Shaping a nanobody against the nitroreductase YdjA

The target is YdjA, an NAD(P)H nitroreductase from Flavobacteriales. The site combines the face of a helix, which carries both acidic and hydrophobic side chains, with the exposed edge of a neighbouring beta sheet. The binder is a 114-residue nanobody.

Target sequence: MSKATILKEIIEERRSIFPKDYTDKEIPQEVLEEILHAATLAPNHKRTKPWRFKIFKGEEKAKLAAEMQAIYKATQPEQLFLEKKYNDIGFKINKADVVVSIIVNFSGMVPEWEEIAATSMAVQNMYLTCTANNIGCYWSSPKIVDHLKDSLTIEENQKCLGLFYLGSLS

Starting nanobody: QVQLVETGGGLVQPGGSLRLSCTASGFTVEHFDMTWYRQAPGKQRELVAVIYAFGPFKNYTDSVRGRFTISRDNTKNMVYLQMNSLKPEDTAVYYCNVQAYNSWGQGTQVTVSS

Modelled complex:
Amino acid sequence: MSKATILKEIIEERRSIFPKDYTDKEIPQEVLEEILHAATLAPNHKRTKPWRFKIFKGEEKAKLAAEMQAIYKATQPEQLFLEKKYNDIGFKINKADVVVSIIVNFSGMVPEWEEIAATSMAVQNMYLTCTANNIGCYWSSPKIVDHLKDSLTIEENQKCLGLFYLGSLS
Amino acid sequence: QVQLVETGGGLVQPGGSLRLSCTASGFTVEHFDMTWYRQAPGKQRELVAVIYAFGPFKNYTDSVRGRFTISRDNTKNMVYLQMNSLKPEDTAVYYCNVQAYNSWGQGTQVTVSS
């Protein structure tokens, strides 16, 4: 099968697949590193390499879930609080085998929109590599991520663009 | 847990040599670009050298080209910076970094003084 045919199939198959559809099988470390390395191959103006990732697994993932649930509870007016949404935040994170924070680093060398674009192209490479490896994934950017203080250390010149959820499909 | 630990800094006379080591854990150094940075007191952190994932390709900032050599030992999961012909202006804290993981070591002090 030609590279062009294989690439076309992967692009056509790429979907956001939500954590409820992930299995409990662990993603091998080598596959996770393949996915992240693919992200680092995205085009980026003046080679600023604006993407930054933090990996959440096991205990680190559980702490992330707890922090996000606490932020939701603390920031929602009582009358707008939805217990289903609160539980769903915890469910998605805990169900995913791996959660990756997507962070953009603003270098000052190019306009910020270019570095957001490059980081988004890096995430698209992650989607395609996940698809090729039968790994379910999706990118979520809830407002809650802007308040993560315990799970993320965000520098002044950085911004979290959301969380990338990963889980094996078979 | 991604961790980087630098060792090998110290006091050396001008013209001397030091070899810095970076021990990585939680990821495979071969799979990601690995970078040395340095920061002198009161200055911004500056790039020193990079070794690219999977290949033999390397790059250096102009002020160290020809004097410093970055290298990688994939079997030990380590990165090195060989620093030769050291000058007082090389005095700084040196940091190992993997940008993809937004991860830095704590740094090792290099002081070049008579």

Numbering runs sequentially along each chain rather than following an antibody scheme. Every structure and every effect on binding here is a computed prediction, not a measurement.

At the start, the nanobody's CDR1 loop lies along the helix, with T28, H31 and F32 meeting target E33, while its D33 forms a salt bridge with target K49. F54 in CDR2 rests on target H37. CDR3 follows the sheet, pairing the backbone of A100 with that of target F53. Each variant is built on the parent sequence, the best design so far, and its changes are kept only if it improves on that parent.

If G26T, A100V and N102R were made, would binding suffer? Yes, predicted binding falls sharply, and no reliable pose emerges. G26 in CDR1 only grazes the helix, but in CDR3 the parent's N102 lies against target R52 and hydrogen bonds to target Q158. An arginine there might be repelled by R52, though any of the three changes could be responsible.

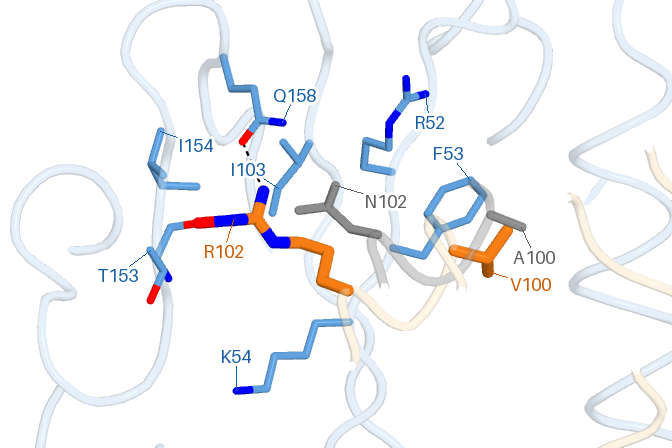
N102R and A100V near target R52, F53 and Q158, with old side chains in gray, new ones in orange and target residues in blue. Throughout, dashed lines are the polar contacts of just the one model drawn; the description keeps to bonds found in a majority of the models.

Does a variant with F32Y, Y101K and N102S bind more tightly or more loosely than the parent? Far more loosely, by prediction, with no dependable placement. The parent's F32 and Y101 both lean on target L36, and Y101 also covers target I55. Bringing a hydroxyl and a charge to this greasy patch is plausibly costly, and serine may be too short to reach target Q158.

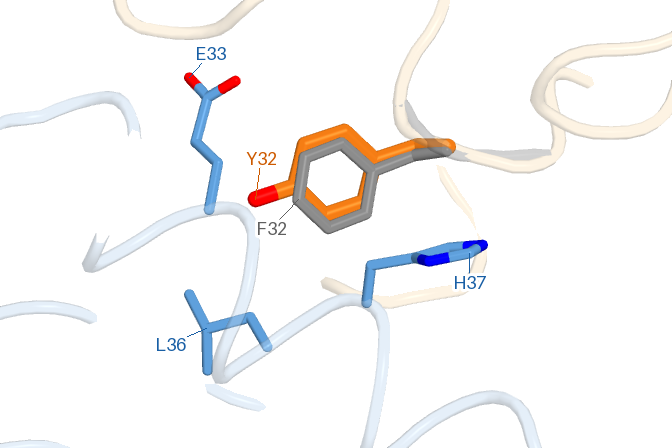
F32Y overlaid on the parent's pose, beside target E33, L36 and H37.

How do T28A, Y101N and N102Y change affinity? They probably lower it greatly, as the model cannot settle on a complex. Alanine lacks the hydroxyl that T28 offers target E33, and asparagine at 101 is a small, polar cover for target L36 and I55. Those losses could mask whatever a ring at 102 does.

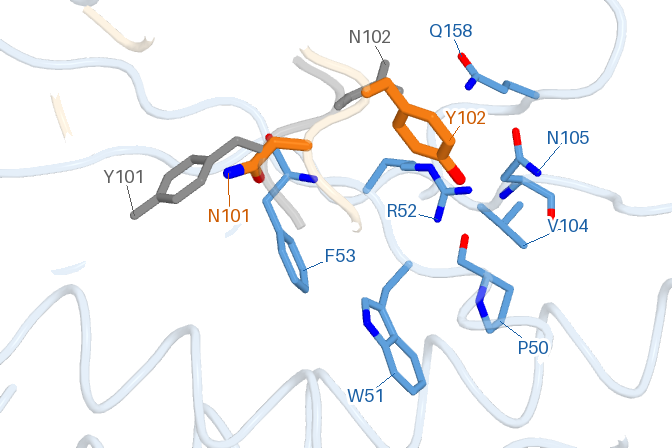
N102Y and Y101N overlaid on the parent's pose, near target W51, R52, F53 and Q158.

Would binding suffer with D33S, F54Y and Y101F? Yes, it is predicted to suffer badly, again without a trustworthy pose. The two aromatic swaps only add or remove a hydroxyl, next to target H37 and L36 respectively. D33S removes the charge that pairs with target K49, making it the likeliest suspect.

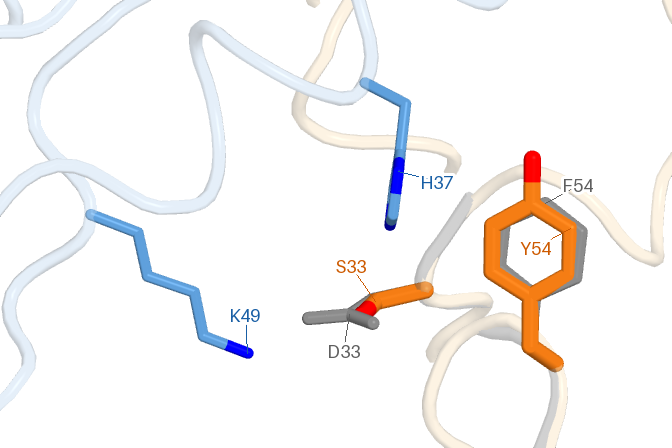
F54Y and D33S overlaid on the parent's pose, with target H37 and K49.

Is binding tighter or looser with H31R, P56G and Y101F? Much tighter, the model predicts. Where H31 offered target E33 a hydrogen bond, R31 makes a salt bridge and also reaches target E30 and H37. A long, positive side chain seems well matched to this acidic helix. F101 keeps target L36 and I55 and adds F53, while the binder's F32 gains target H37 and T40. Position 56 in CDR2 makes no lasting contact before or after. All three changes enter the parent sequence.

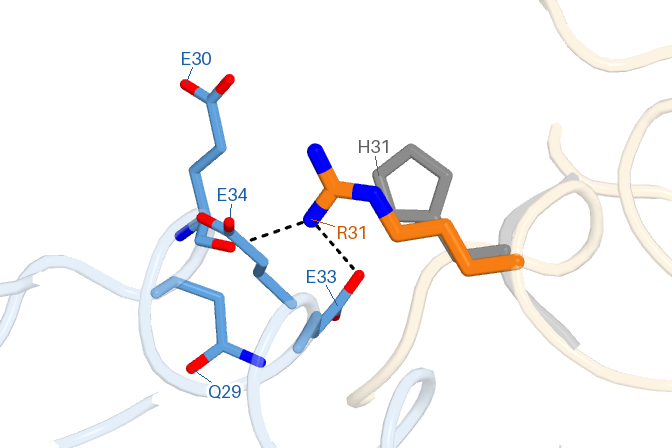
H31R beside target Q29, E30, E33 and E34.

What do R31H, D33I and N102L do to affinity? They probably cut it steeply, and no convincing pose remains. The variant gives up the charges behind two salt bridges, binder R31 to target E33 and binder D33 to target K49. Leucine at 102 also cannot make asparagine's hydrogen bond to target Q158.

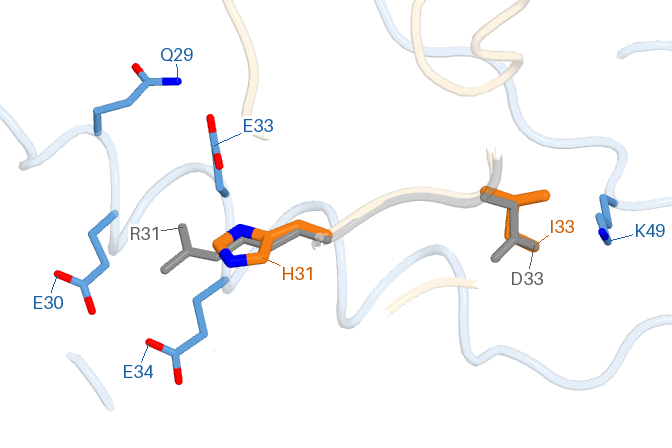
R31H and D33I overlaid on the parent's pose, near target E30, E33, E34 and K49.

If G26Y and A53Y were made, would binding suffer? Yes, predicted binding weakens. Both small residues scarcely touched the helix. Now the binder's Y26 makes a backbone hydrogen bond to target Q29, and its Y53 in CDR2 sits against target H37 and L41. Its F54 loses H37, however, so the new ring may simply displace an existing one.

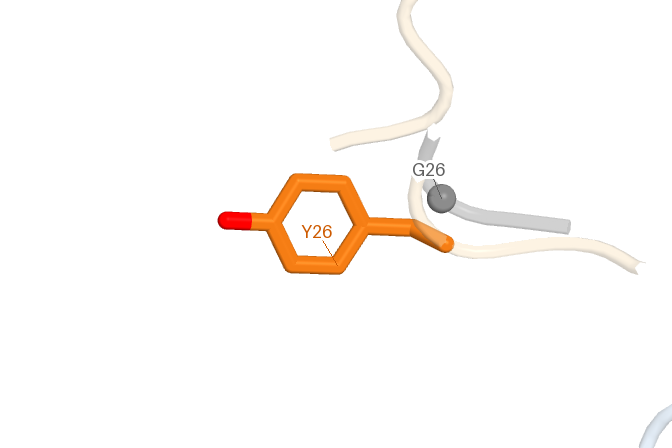
G26Y, with no target residue near enough to be drawn.

Does combining G26Y, F32G and Q99V tighten or loosen binding? It is predicted to loosen it drastically, leaving no credible pose. Glycine removes the ring that spans target L36, H37 and T40, probably leaving a gap against the helix. In CDR3, valine replaces a glutamine that lay along target R52.

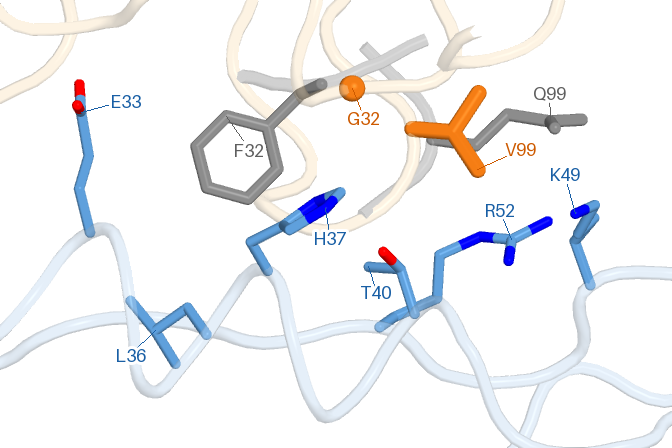
F32G and Q99V near target L36, H37, T40 and R52.

How does affinity respond to G26A, T28E and R31V? It probably drops a long way, with the binder no longer reliably placed. T28E puts a negative charge where threonine hydrogen bonded to target E33, and R31V removes the positive charge that paired with it. Both look like poor matches for an acidic surface.

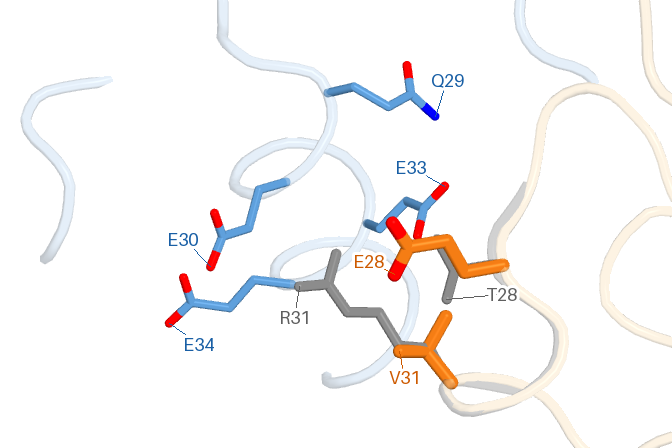
R31V and T28E overlaid on the parent's pose, beside target E30, E33 and E34.

Would F27W, F54E and N102F hurt binding? No, predicted binding improves. In CDR1, F27 only brushed target E33, whereas W27 spreads over target Q29, L32, E33, L36 and I55. F102 trades the hydrogen bond to target Q158 for packing against target R52, K54, I103 and L152 to I154, plus a backbone bond to target F53. Both rings appear to cover nonpolar surface that was underused. The binder's E54 lets go of target H37, and its R31 now pairs with target E34 and hydrogen bonds to H37. This variant becomes the parent.

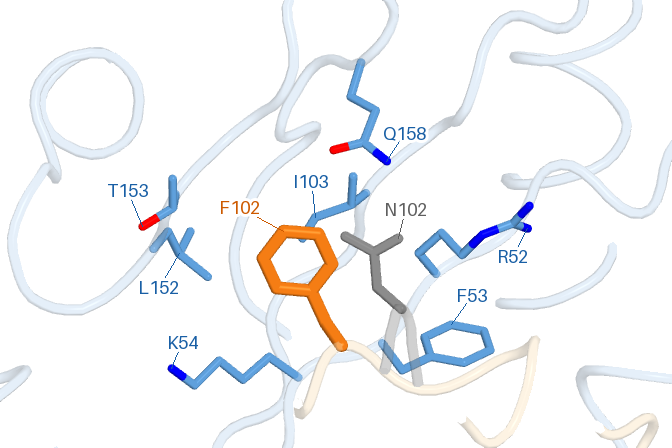
N102F among target R52, K54, I103 and L152.

Do R31K, F57H and F101Y make binding tighter or looser? Looser, according to the prediction. K31 still touches target H37 but loses the salt bridge to target E34, suggesting that arginine's reach matters as well as its charge. Y101 adds a hydrogen bond to the backbone of target L36, while the binder's W27 loses some hold on the helix. Position 57 in CDR2 has no stable contact either way.

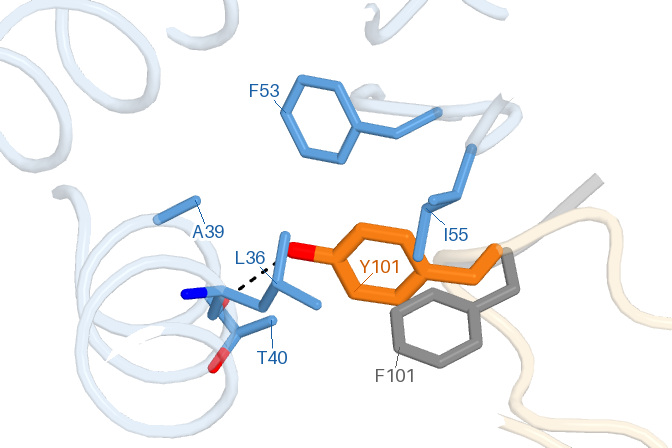
F101Y beside target L36, T40, F53 and I55.

How do W27F, T28S and F102N change affinity? They probably leave it about the same, so the parent stays. F27 and N102 return to their earlier, smaller footprints, while S28 gains a hydrogen bond to target E33. The contacts do not readily explain why losing so much packing costs so little, which cautions against crediting the earlier gain to the two rings alone.

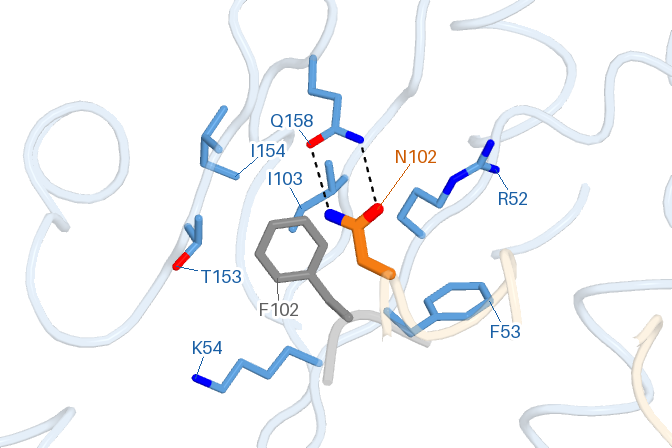
F102N near target R52, K54, I103 and Q158.

If G26E and W27K were made, would binding suffer? Yes, it is modelled as weaker, and the pose shifts. Neither new residue holds on to the target, so G26's backbone bond to target Q29 and all of W27's packing disappear. Lysine is presumably a poor partner for target L32, L36 and I55. The binder's E54 finds a salt bridge with target K49, but its T28 loses target E33 and its F32 loses L36.

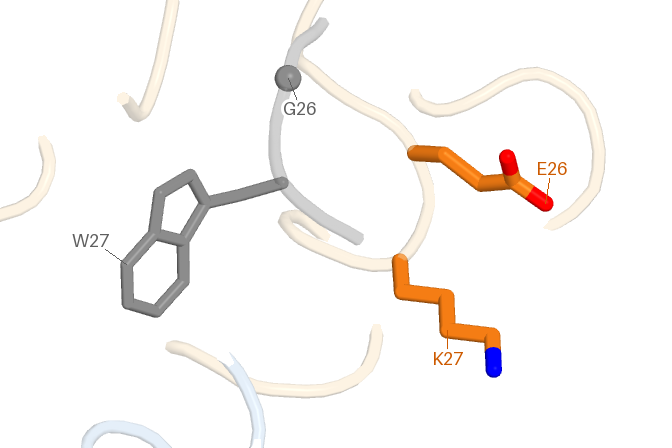
W27K and G26E, with the parent overlaid on the new pose and no target residue close enough to show.

Is a variant with Q99R and F101L a tighter or a looser binder? Tighter, by prediction. R99 lies against target R52 despite their like charges, and the backbone bond Q99 made there is gone. L101 keeps target L36 but releases I55, whose backbone now hydrogen bonds to the binder's framework residue Q1. F102 loses its backbone bond to target F53. Arginines can stack on one another, but these contacts give no clear reason for the gain. Both changes join the parent sequence.

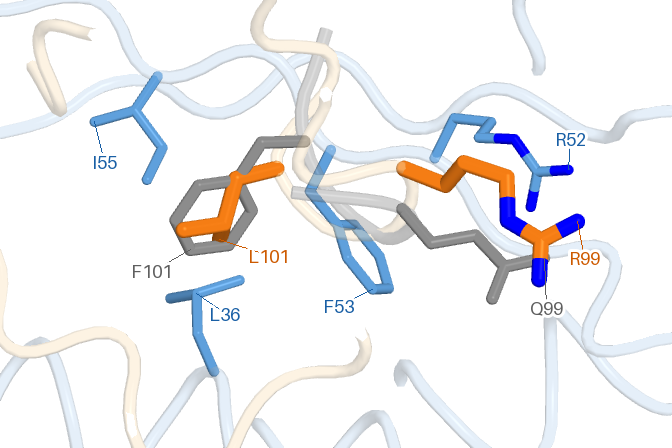
F101L and Q99R near target L36, R52, F53 and I55.

What happens to affinity with D33S and F102S? It probably plummets, and no firm pose is found. One serine removes the charge facing target K49, and the other removes the ring nestled among target R52, K54, I103, L152 and I154. Since an earlier variant tolerated losing that ring, the salt bridge may be the greater loss.

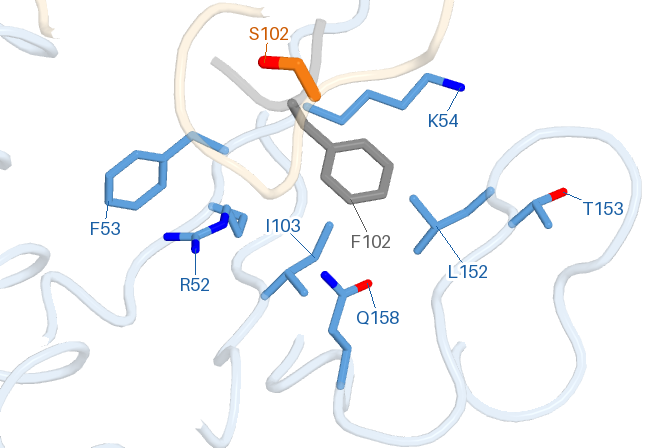
F102S overlaid on the parent's pose, among target R52, K54, I103 and L152.

Would binding suffer from T28K, R31Y and A100V? Yes, the prediction is weaker binding. K28 keeps the backbone bond to target E33 but forms no salt bridge. V100 preserves the pairing with target F53 and adds packing on it and on target W51. Y31 rests on target H37 without arginine's hydrogen bond or its salt bridge to target E34, and the binder's F32 slips off H37. Those losses seem to outweigh the gains.

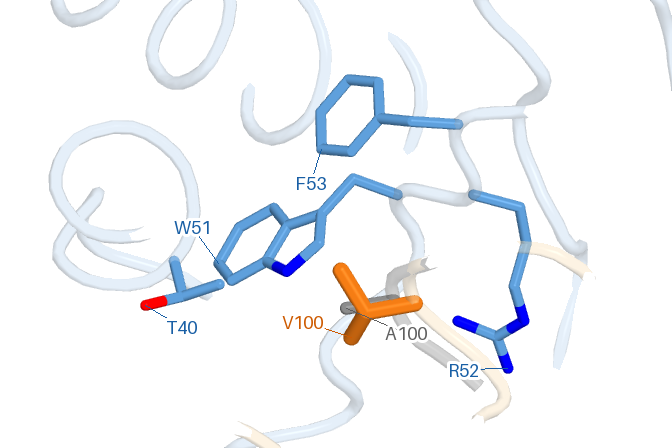
A100V beside target T40, W51, R52 and F53.

Do R99D and F102L tighten or loosen binding? They are predicted to loosen it. D99 swaps the like-charge contact with target R52 for a salt bridge to target K49, which looks attractive on paper. But L102, though it regains the backbone bond to target F53, packs against only K54 and I103 of the target. Meanwhile the binder's R31 loses target E34 and its L101 loses target L36, so one new charge pair apparently cannot offset the wider loosening.

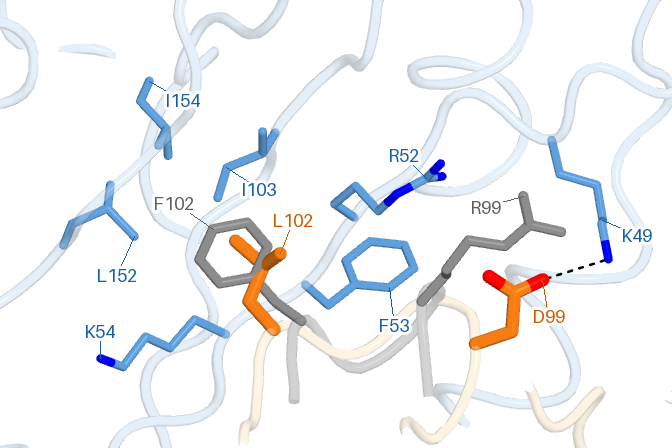
F102L and R99D near target K49, R52, K54 and I103.

The best design overall is the parent that emerged from Q99R and F101L. It differs from the start by F27W, H31R, F54E, P56G, Q99R, Y101L and N102F, and is predicted to bind far better, with a confidently modelled interface.

Final nanobody: QVQLVETGGGLVQPGGSLRLSCTASGWTVERFDMTWYRQAPGKQRELVAVIYAEGGFKNYTDSVRGRFTISRDNTKNMVYLQMNSLKPEDTAVYYCNVRALFSWGQGTQVTVSS

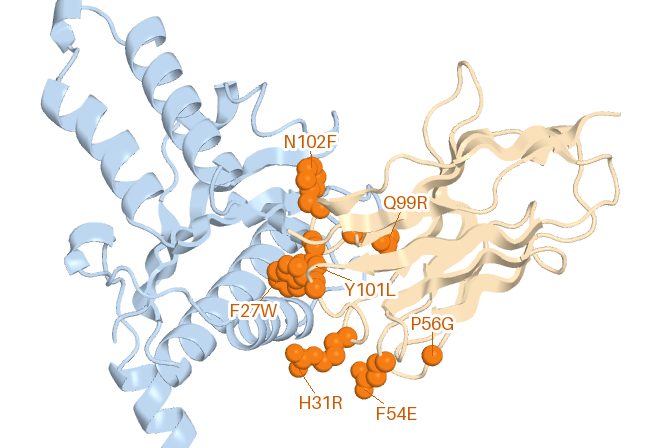
The final complex, with the target in pale blue, the binder in pale orange and side chains that differ from the start as orange spheres.

So what does this target want? Changes always came in groups, so each preference is an inference. Along the helix, the predictions favor arginine at binder position 31, facing target E33, E34 and H37, and phenylalanine at 32, covering target L36, H37 and T40. They favor an aromatic residue at 27, glycine at 26, and threonine or serine at 28. Aspartate at 33 is worth keeping for target K49, since every variant without it lost its pose.

Along the sheet, the predictions favor alanine at binder position 100, pairing backbones with target F53, and a hydrophobic residue such as leucine or phenylalanine at 101, against target L36. Phenylalanine at 102 fits the patch around target I103, although asparagine also serves, and arginine at 99 is accepted beside target R52. CDR2 needs no lasting contact. The predictions discourage an acid at 28, lysine at 27 or 101, a small polar residue at 101, and stripping the ring from 32. They also show that an added contact is worth little if the rest of the interface loosens around it.